User: Which surface does my nanobody cover on this GIY-YIG nuclease family protein from Pelagerythrobacter marinus?

Target: MSVYFMTCRSLGQVKIGHSCNPQRRLETLQSGCPMPLVIEATMRGGRAQEMALHSRFAAHRRQGEWFELTPEIDALITERRRAQNDKWFKRQGLVSELEKAA

Starting nanobody: EVQLVESGGGLVEAGGSLRLSCVASGLISSIDSMAWFRQVPGQEREFVSHIFWSDRSKYYADSVKGRFTISRDNAKNAMYLQMNELKPDDTAVYYCAARGRYGFGGITVSNAKFWGQGTQVTVSS

Predicted starting complex, target first:
């Protein structure tokens, strides 16, 4: 359901994958990786969206679903993080407006 | 380890202005976002404003939107809250909060990693 961008900033790499539970996926991968991993952004989509991103960034692939964390990919992550954060704060405001009515 | 020190609080008449500062020291490279909360005795800490460290995106509680402005000074590792058109209802202890790198979403009382000791703001009618 969600495409995720999982970064390993210490190695300058990002995994672009899809999962119905990205947080559980992170926990699984982190248990086998000594370097910190962080899901910095997600977007709607499954295999088709993931494959489109893999094709778009093919020149920067390192291994498997891992890519160099280039300025272009980092900019995309930043844009998605901002969009998700906007939604998160809007959701907090909706809860506050409902509490005002109570 | 990060230490946060607030300053700039005080007594001001309704309609006045104050500028709060929060200076971060220590392992500041671990900070991803910062926020202001406020607390009246006997109540829970209330969200006021939030800024993301990397892209400087800013967010405000509805009660302060248009009156308060959050900003950041990279060189001084400082966050500011410009408070204009102050009302007696703005009277509270204001706290600076910070959090390390995280996926997405804002700082909450439960997920904040570091807190300052607070600075008192009192708005007289």
């Amino acid at each position: 359901m969600s495409v995720y961008f999982m970064t390993c900033r210490s190695l300058g790499q990002v995994k672009i994958g899809h999962s119905c539970n990205p947080q559980r996926r992170l926990e699984t991968l982190q248990s086998g990786c000594p370097m910190p991993l962080v899901i910095e952004a997600t977007m709607r989509g499954g295999r088709a969206q993931e494959m489109a991103l893999h094709s778009r960034f093919a020149a920067h692939r390192r291994q498997g679903e891992w890519f160099e964390l280039t300025p272009e990919i980092d900019a995309l992550i930043t844009e998605r993080r901002r969009a998700q954060n906007d939604k998160w704060f809007k959701r907090q405001g909706l809860v506050s407006e409902l509490e005002k009515a109570a | 380890e990060v230490q946060l020190v607030e300053s700039g609080g005080g007594l001001v008449e309704a309609g006045g202005s104050l500028r709060l500062s929060c200076v971060a020291s220590g392992l500041i490279s671990s900070i991803d976002s910062m926020a202001w909360f406020r607390q009246v005795p006997g109540q829970e800490r209330e969200f006021v404003s939030h800024i993301f460290w990397s892209d400087r995106s800013k967010y405000y509680a509805d009660s302060v939107k248009g009156r308060f402005t959050i900003s950041r000074d990279n060189a001084k590792n400082a966050m500011y809250l410009q408070m204009n058109e102050l009302k007696p209802d703005d009277t509270a202890v204001y706290y600076c909060a910070a959090r390390g790198r995280y996926g997405f979403g804002g700082i909450t009382v439960s997920n904040a990693k570091f807190w300052g000791q607070g600075t008192q703001v009192t708005v007289s009618s």

Model: It mainly covers a helical stretch from target Arg81 to Phe89, plus a strand carrying Val38 and Glu40. Every structure and effect described here comes from computational prediction, not measurement. Residues are numbered sequentially along each chain, without an antibody scheme.

User: Binder Arg56, in CDR2, has no stable contact with the target. Is the Arg56 to Asp variant going to bind worse?

Model: No, it is predicted to bind about equally. Asp56 finds no partner either, which probably explains why reversing the charge matters so little, although binder Ser57 now meets target Arg82. The starting design remains the current lead.

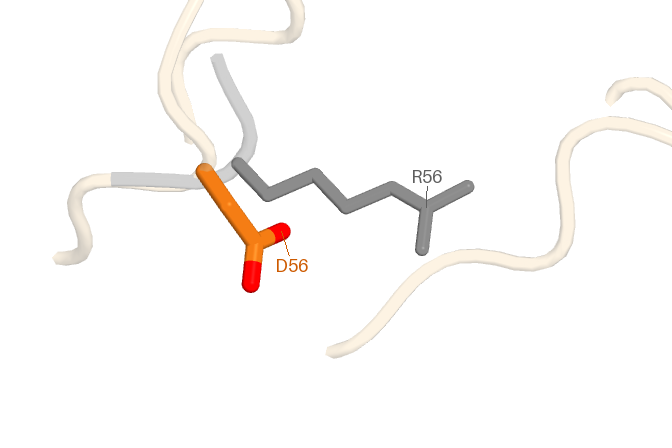
Arg56 to Asp, with the old side chain gray and the new one orange; target residues, blue in close-ups, are too distant to appear here. Each close-up shows one of several predicted models, with close polar atoms joined by dashes; some don't hold up in repeat predictions, and the text doesn't count them.

User: Tyr102 in CDR3 only grazes target Val38 and Arg81. Would Tyr102 to Ile be considered an affinity-maturing change?

Model: Yes, predicted affinity improves, and this becomes the current lead. Ile102 just brushes Val38, while binder Lys58 gains contact with target Glu99. A smaller, branched side chain may help the loop settle, but the local contacts do not explain the gain.

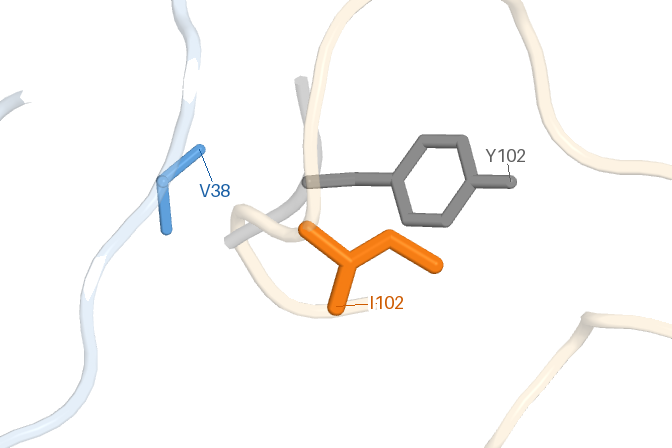
Tyr102 to Ile, beside target Val38.

User: Ser54 in CDR2 hydrogen-bonds to target Arg81. I'm worried Ser54 to Thr might wreck binding. Should I be?

Model: No, it seems to leave predicted binding alone. Thr54 has no lasting target contact, suggesting that the hydrogen bond is dispensable. The current lead keeps Ser54.

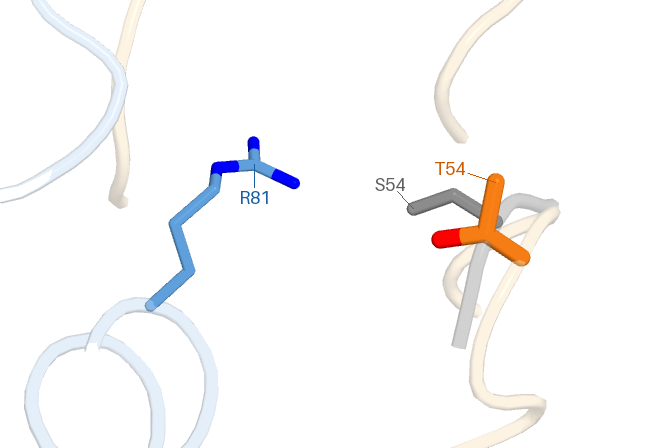
Ser54 to Thr, with target Arg81.

User: The backbone of CDR3 Gly105 hydrogen-bonds to target Asn85. Would Gly105 to Thr be a gain or a loss?

Model: A predicted gain, and it is carried forward. Thr105 keeps that bond and rests against target Trp88, offering the ring a surface that glycine lacks. The binder also shifts: its Asp32 meets target Val38, Asp55 forms a salt bridge with target Arg81, and Asp62 bonds to the target's Ser96 backbone. Some packing against target Val95, Ser96 and Glu99 is lost. The benefit may reflect both the new side chain and the repositioning.

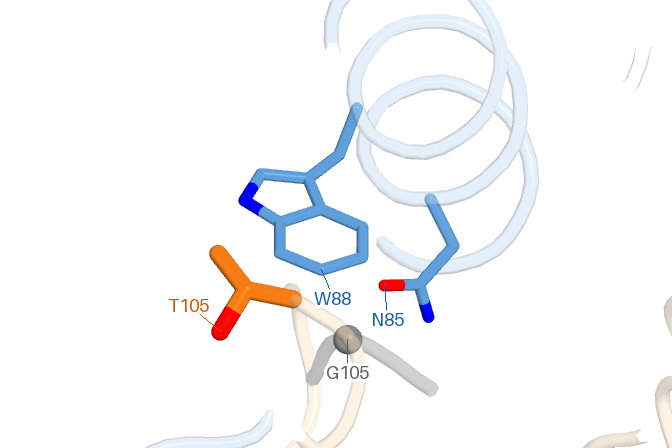
Gly105 to Thr, with target Asn85 and Trp88.

User: CDR3 Arg101 now lies against target Leu26 and pairs backbone to backbone with target Ile39. Does the Arg101 to Gly variant retain less affinity than the current lead?

Model: No, it is predicted to hold more, and it becomes the current lead. Gly101 gives up Leu26 but preserves the hydrogen bond to Ile39. The backbone is probably what matters here, and shedding a long, charged side chain may ease its approach to the target strand.

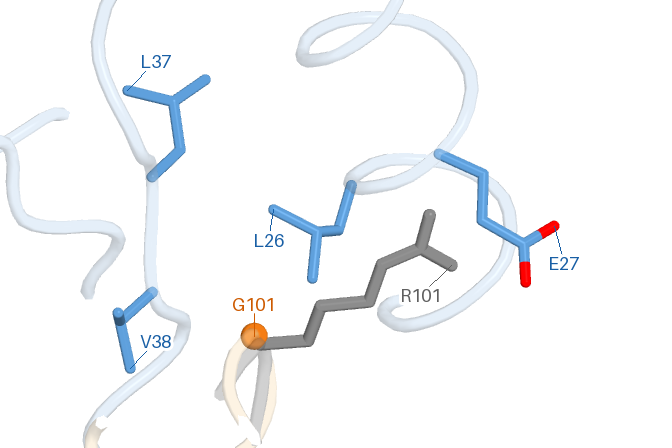
Arg101 to Gly, near target Leu26, Glu27, Leu37 and Val38.

User: CDR2 Tyr59 contacts target Asn85, Asp86 and Phe89, hydrogen-bonding to Asp86. In CDR3, the Gly103 backbone bonds to target Ile39 and Asn85, while Gly106 skims target Asn85, Trp88 and Phe89. Does combining Tyr59 to Asn, Gly103 to Arg and Gly106 to Arg disrupt association?

Model: Yes, predicted association is severely disrupted, and the binder cannot be placed reliably. Losing the ring or crowding arginines into glycine-sized spaces could be responsible, but this variant cannot separate the causes. None of the changes is kept.

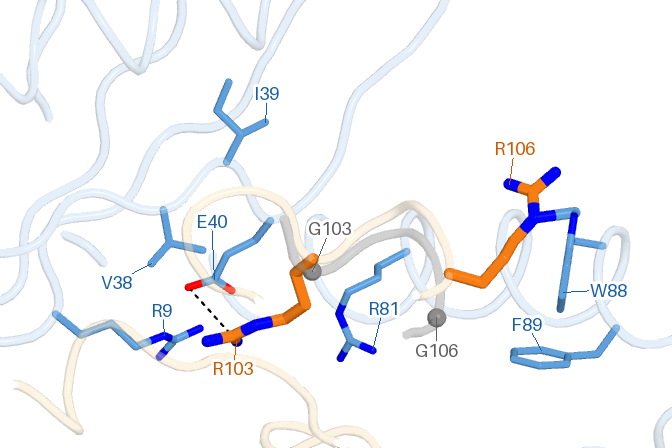
Gly103 to Arg and Gly106 to Arg, amid target residues including Ile39, Arg81, Trp88 and Phe89.

User: Binder Thr105 touches target Trp88 and bonds through its backbone to target Asn85. Is the Thr105 to Phe variant going to bind worse?

Model: Yes, far worse in the prediction, so Thr105 stays. Phe105 reaches target Gln84 and Trp88 but loses the Asn85 bond. Binder Asp32 also loses its packing with target Val38, and Asp55 loosens its hold on target Arg82. The bulky ring probably unsettles the wider interface.

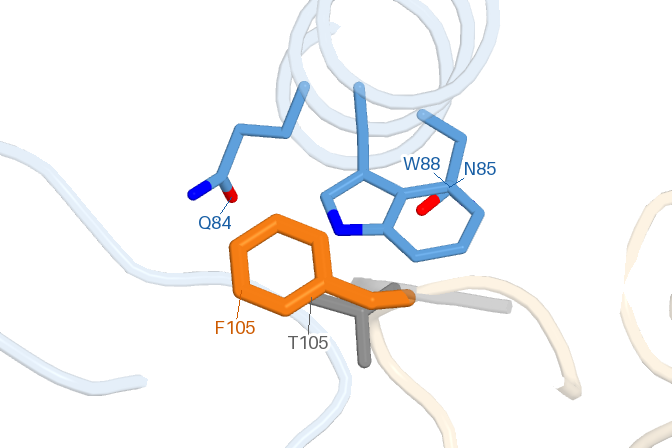
Thr105 to Phe, with target Gln84, Asn85 and Trp88.

User: CDR2 Ser57 makes only glancing contact with target Arg82. Would Ser57 to Arg count as affinity-maturing?

Model: No, computed affinity stays flat, and the change is dropped. Arg57 forms a salt bridge with target Asp86 and bonds to the target's Glu99 backbone. However, it lies against the similarly positive Arg82, with which binder Asp55 loses contacts. These effects plausibly cancel.

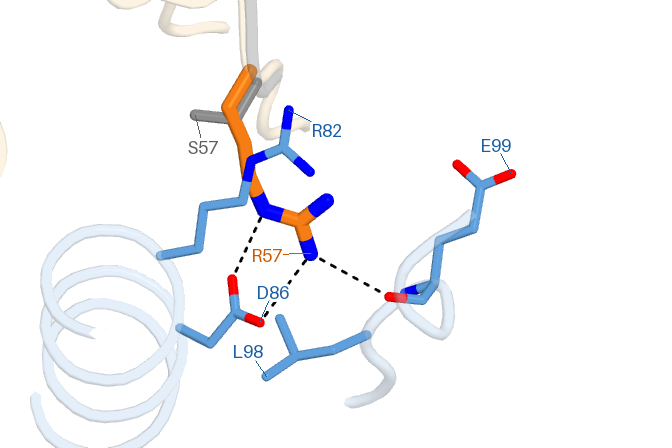
Ser57 to Arg, with target Arg82, Asp86, Leu98 and Glu99.

User: CDR3 Thr108 leans on target Trp88. Should I worry that Thr108 to Phe might wreck binding?

Model: Yes, binding is predicted to worsen sharply, so Thr108 remains. No trustworthy arrangement emerges from which to read new contacts. The space beside Trp88 may be too tight for a phenyl ring.

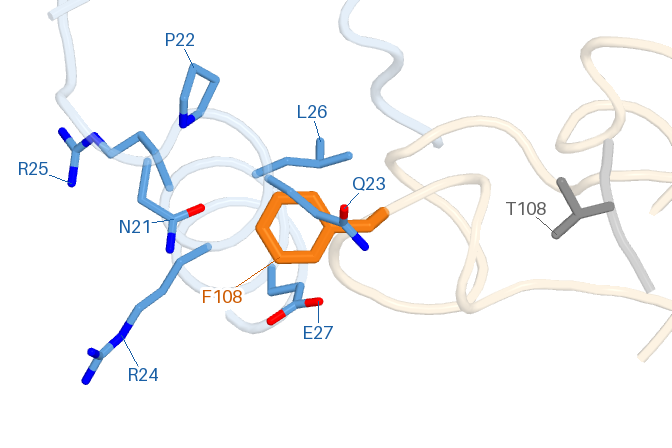
Thr108 to Phe, with the variant laid onto the earlier design's pose and target Asn21 through Glu27 drawn.

User: Back at binder Thr105, with its contacts to target Asn85 and Trp88, would Thr105 to Asn be a gain or a loss?

Model: A large predicted loss, and it is not kept. Asn105 preserves both contacts, but hydrogen bonds disappear elsewhere, from binder Asp55, Tyr59 and Gly103 to target Arg82, the Asp86 backbone and Asn85, respectively. Since Phe and Asn both reach Trp88, touching it is evidently not enough. Threonine's compact, branched shape may be what positions the loop.

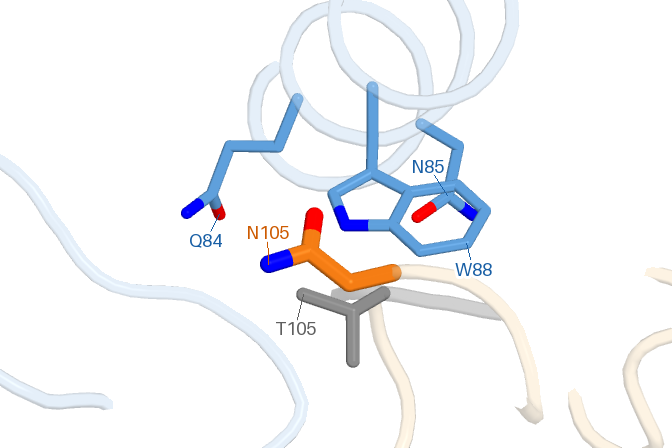
Thr105 to Asn, beside target Gln84, Asn85 and Trp88.

User: Binder Ile102 now sits against target Gln23. Does the Ile102 to Tyr variant retain less affinity than the current lead?

Model: Yes, it is predicted to retain less, so Ile102 stays. The restored tyrosine touches target Gln23, Leu26 and Ile39 and bonds to the Gln23 backbone. Those richer contacts do not explain the decline, but the result agrees with the earlier preference for isoleucine.

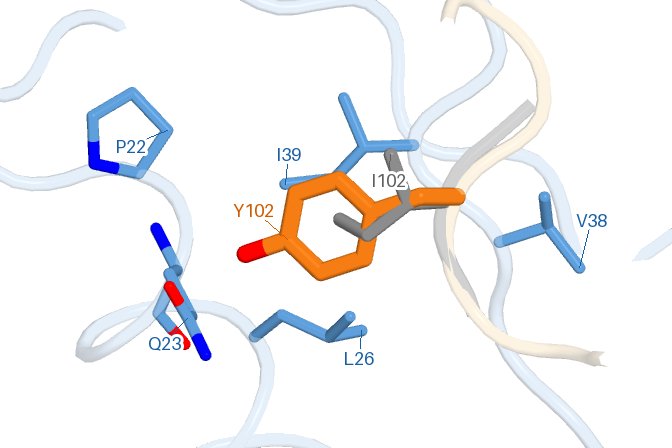
Ile102 to Tyr, with target residues including Gln23, Leu26 and Ile39.

User: CDR3 Phe104 nestles against target Ile39, Glu40, Ala41, Thr42 and Gln84. Does Phe104 to Trp disrupt association?

Model: Yes, modelled association weakens, and Phe104 is retained. Trp104 loses Glu40 and Ala41, while binder Asp55 loses packing against target Arg82. This niche between strand and helix seems to fit a phenyl ring better than the larger indole.

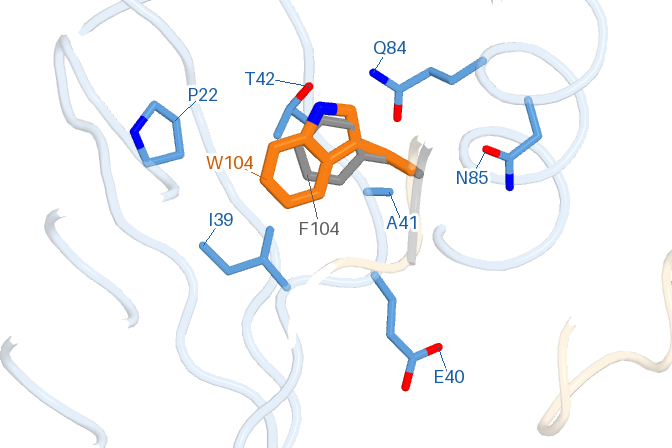
Phe104 to Trp, with target residues including Ile39 through Thr42 and Gln84.

User: Binder Gly106 lightly brushes target Asn85, Trp88 and Phe89. Is the Gly106 to Thr variant going to bind worse?

Model: Yes, it is expected to bind far worse, and it is discarded. The binder's placement becomes uncertain. Glycine may be needed because the loop passes so close to the helix, or because it allows a backbone bend that threonine resists.

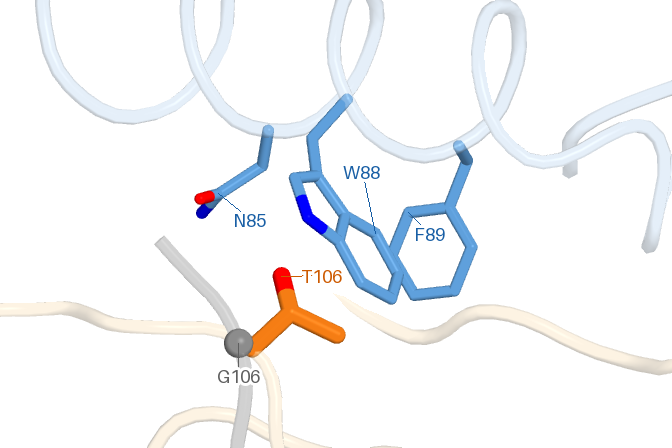
Gly106 to Thr, with target Asn85, Trp88 and Phe89.

User: Binder Tyr59 lies across target Asn85, Asp86 and Phe89, bonding to the side chain and backbone of Asp86. Would Tyr59 to Asn alone mature affinity?

Model: No, it greatly erodes predicted affinity, so Tyr59 stays. Asn59 touches only Phe89, and binder Asp32, Asp55 and Gly103 lose contacts too. Asparagine is probably too short to span this patch. This change could account for the earlier combined loss, though that does not clear the arginines.

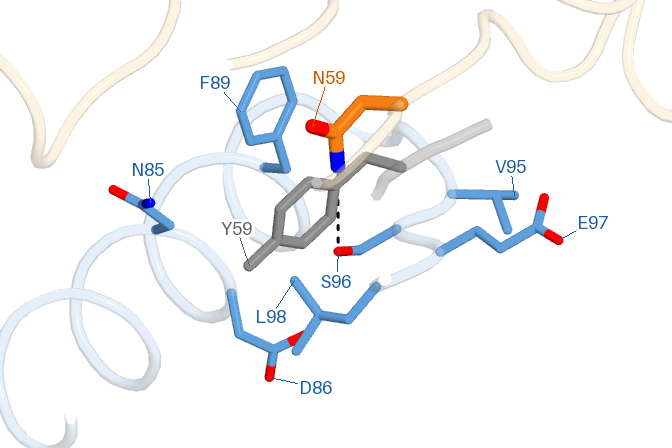
Tyr59 to Asn, with target residues including Asn85, Asp86 and Phe89.

User: CDR1 Ser30 touches target Pro36. In CDR2, Phe52 rests on target Asn85 and Phe89, and Asp55 forms salt bridges with target Arg81 and Arg82. I'm worried that Ser30 to Phe, Phe52 to Gln and Asp55 to Gly together might wreck binding. Should I be?

Model: No, they are predicted to enhance it, and all three enter the current lead. Phe30 covers target Met35 and Pro36, Gln52 lies against Arg81, and Gly55 has no persistent contact. Binder Ser33 now bonds to Arg81 in place of Ser54, and binder Arg56 forms a salt bridge with target Asp74, despite nearing the positive target Arg9. Binder Phe104 loses target Ala41, and Thr105 loses its bond to Asn85. Burying the hydrophobic Met35 and Pro36 patch may help, as may the rearranged polar contacts, but no single change can take the credit.

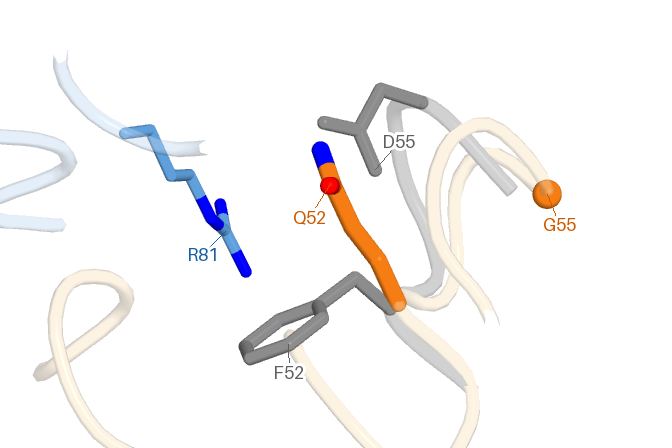
Asp55 to Gly and Phe52 to Gln near target Arg81, with the old binder laid onto the new pose.

User: Binder Ser54 now lacks a regular partner on the target. Would Ser54 to Thr be a gain or a loss in this setting?

Model: Neither one, by the prediction, so Ser54 stays. Thr54 gains a hydrogen bond to target Arg81, whereas the same change previously removed one. Neither direction matters much, suggesting that this bond contributes little.

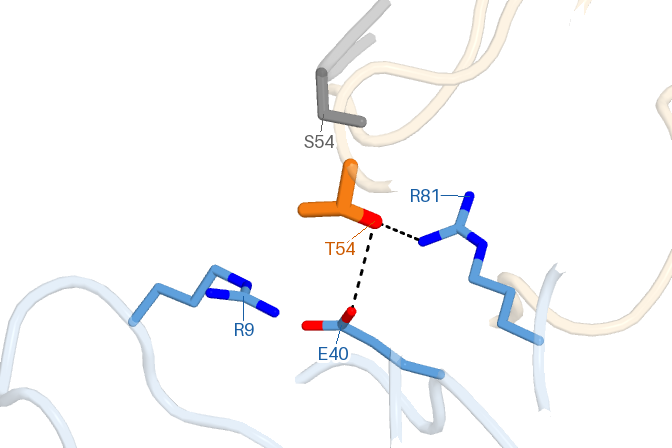
Ser54 to Thr near target Arg9, Glu40 and Arg81, with the old binder laid onto the new pose.

User: Binder Tyr59 still bonds to target Asp86, and it touches target Asn85, Phe89 and now Leu98. Does the Tyr59 to Leu variant retain less affinity than the current lead?

Model: Yes, far less is predicted, and the change is rejected. No dependable complex emerges. Leucine is hydrophobic but has neither a flat ring nor a side-chain hydrogen-bond donor, so hydrophobicity alone appears insufficient.

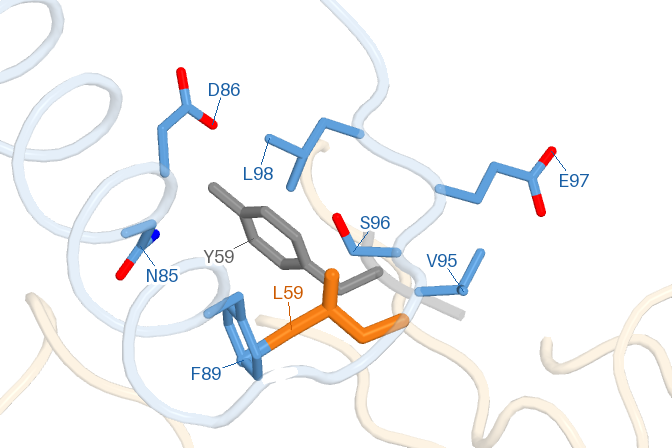
Tyr59 to Leu, with target residues including Asp86, Phe89 and Leu98.

User: Given those same tyrosine contacts around target Asp86, does Tyr59 to Arg disrupt association?

Model: Yes, computed association suffers badly, so the current lead stands. The binding geometry is too uncertain to assign contacts. Arginine could in principle pair with Asp86, but a flexible, charged chain apparently cannot replace the ring.

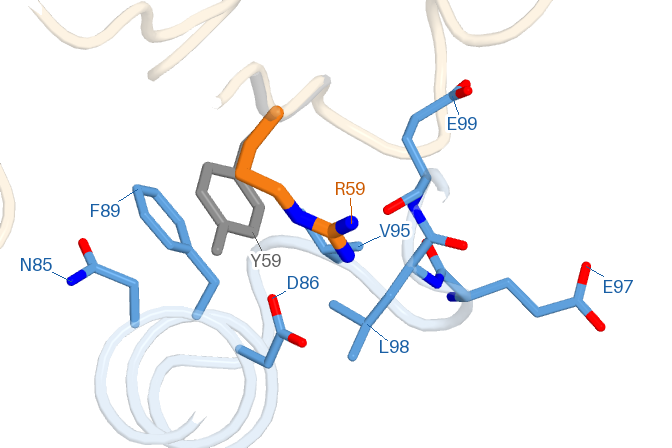
Tyr59 to Arg, with the variant laid onto the earlier design's pose near target Asn85, Asp86 and Phe89.

User: Starting again from that tyrosine, against target Asp86 and Phe89, is the Tyr59 to Trp variant going to bind worse?

Model: No, about equally in the prediction, and the current lead keeps Tyr59. Trp59 lies against target Asn85 and Phe89 and still hydrogen-bonds to Asp86. Binder CDR3 gains contacts with target Ile39, Ala41 and Asn85, while binder Arg56 leaves target Arg9, Asp74 and Thr78. An aromatic ring bearing a hydrogen-bond donor is probably what sets Tyr and Trp apart from Asn, Leu and Arg.

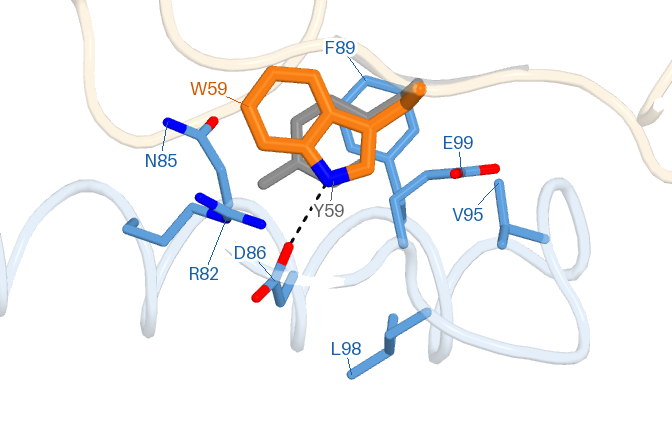
Tyr59 to Trp, with target residues including Asn85, Asp86 and Phe89.

User: Which design is best overall?

Model: The one combining Ser30 to Phe, Phe52 to Gln, Asp55 to Gly, Arg101 to Gly, Tyr102 to Ile and Gly105 to Thr. It is predicted to bind far better than the start, with a confidently modelled interface.

Final nanobody: EVQLVESGGGLVEAGGSLRLSCVASGLISFIDSMAWFRQVPGQEREFVSHIQWSGRSKYYADSVKGRFTISRDNAKNAMYLQMNELKPDDTAVYYCAARGGIGFTGITVSNAKFWGQGTQVTVSS

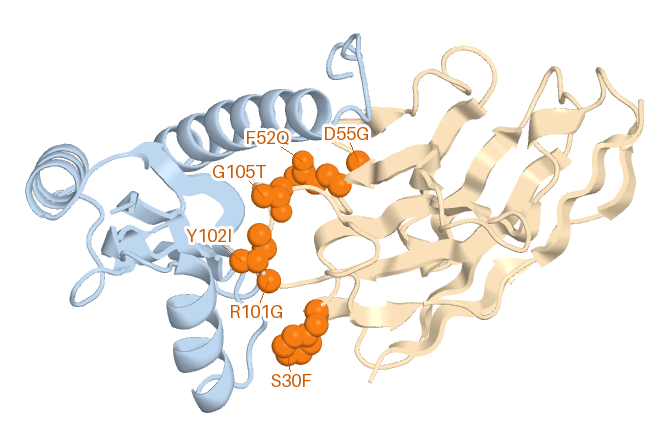
The whole final complex, with the target pale blue, the binder pale orange and side chains that differ from the start as orange spheres.

User: What does this target want from a binder?

Model: Along the target helix, the predictions favor an aromatic hydrogen-bond donor, Tyr or Trp, at binder position 59, facing Asp86 and Phe89. Binder Phe47 and His50 also flank Phe89, though their importance is untested. Beside target Trp88, they favor compact threonines at binder 105 and 108, with glycine at 106.

At the target strand, they favor a slim CDR3, with Gly101 and Gly103 bonding to the target's Ile39 backbone, Ile at 102 and Phe at 104. Binder Phe30, Gln52 and Gly55 are favored as a set, in a design where binder Asp32 and Ser33 hold target Arg81. The changes tried at binder 54, 56 and 57 make little difference.

The predictions argue against Asn, Leu or Arg at binder 59, Asn at 105, and added bulk at 102, 104, 105, 106 or 108. Around this CDR3, fit appears to matter more than extra contacts.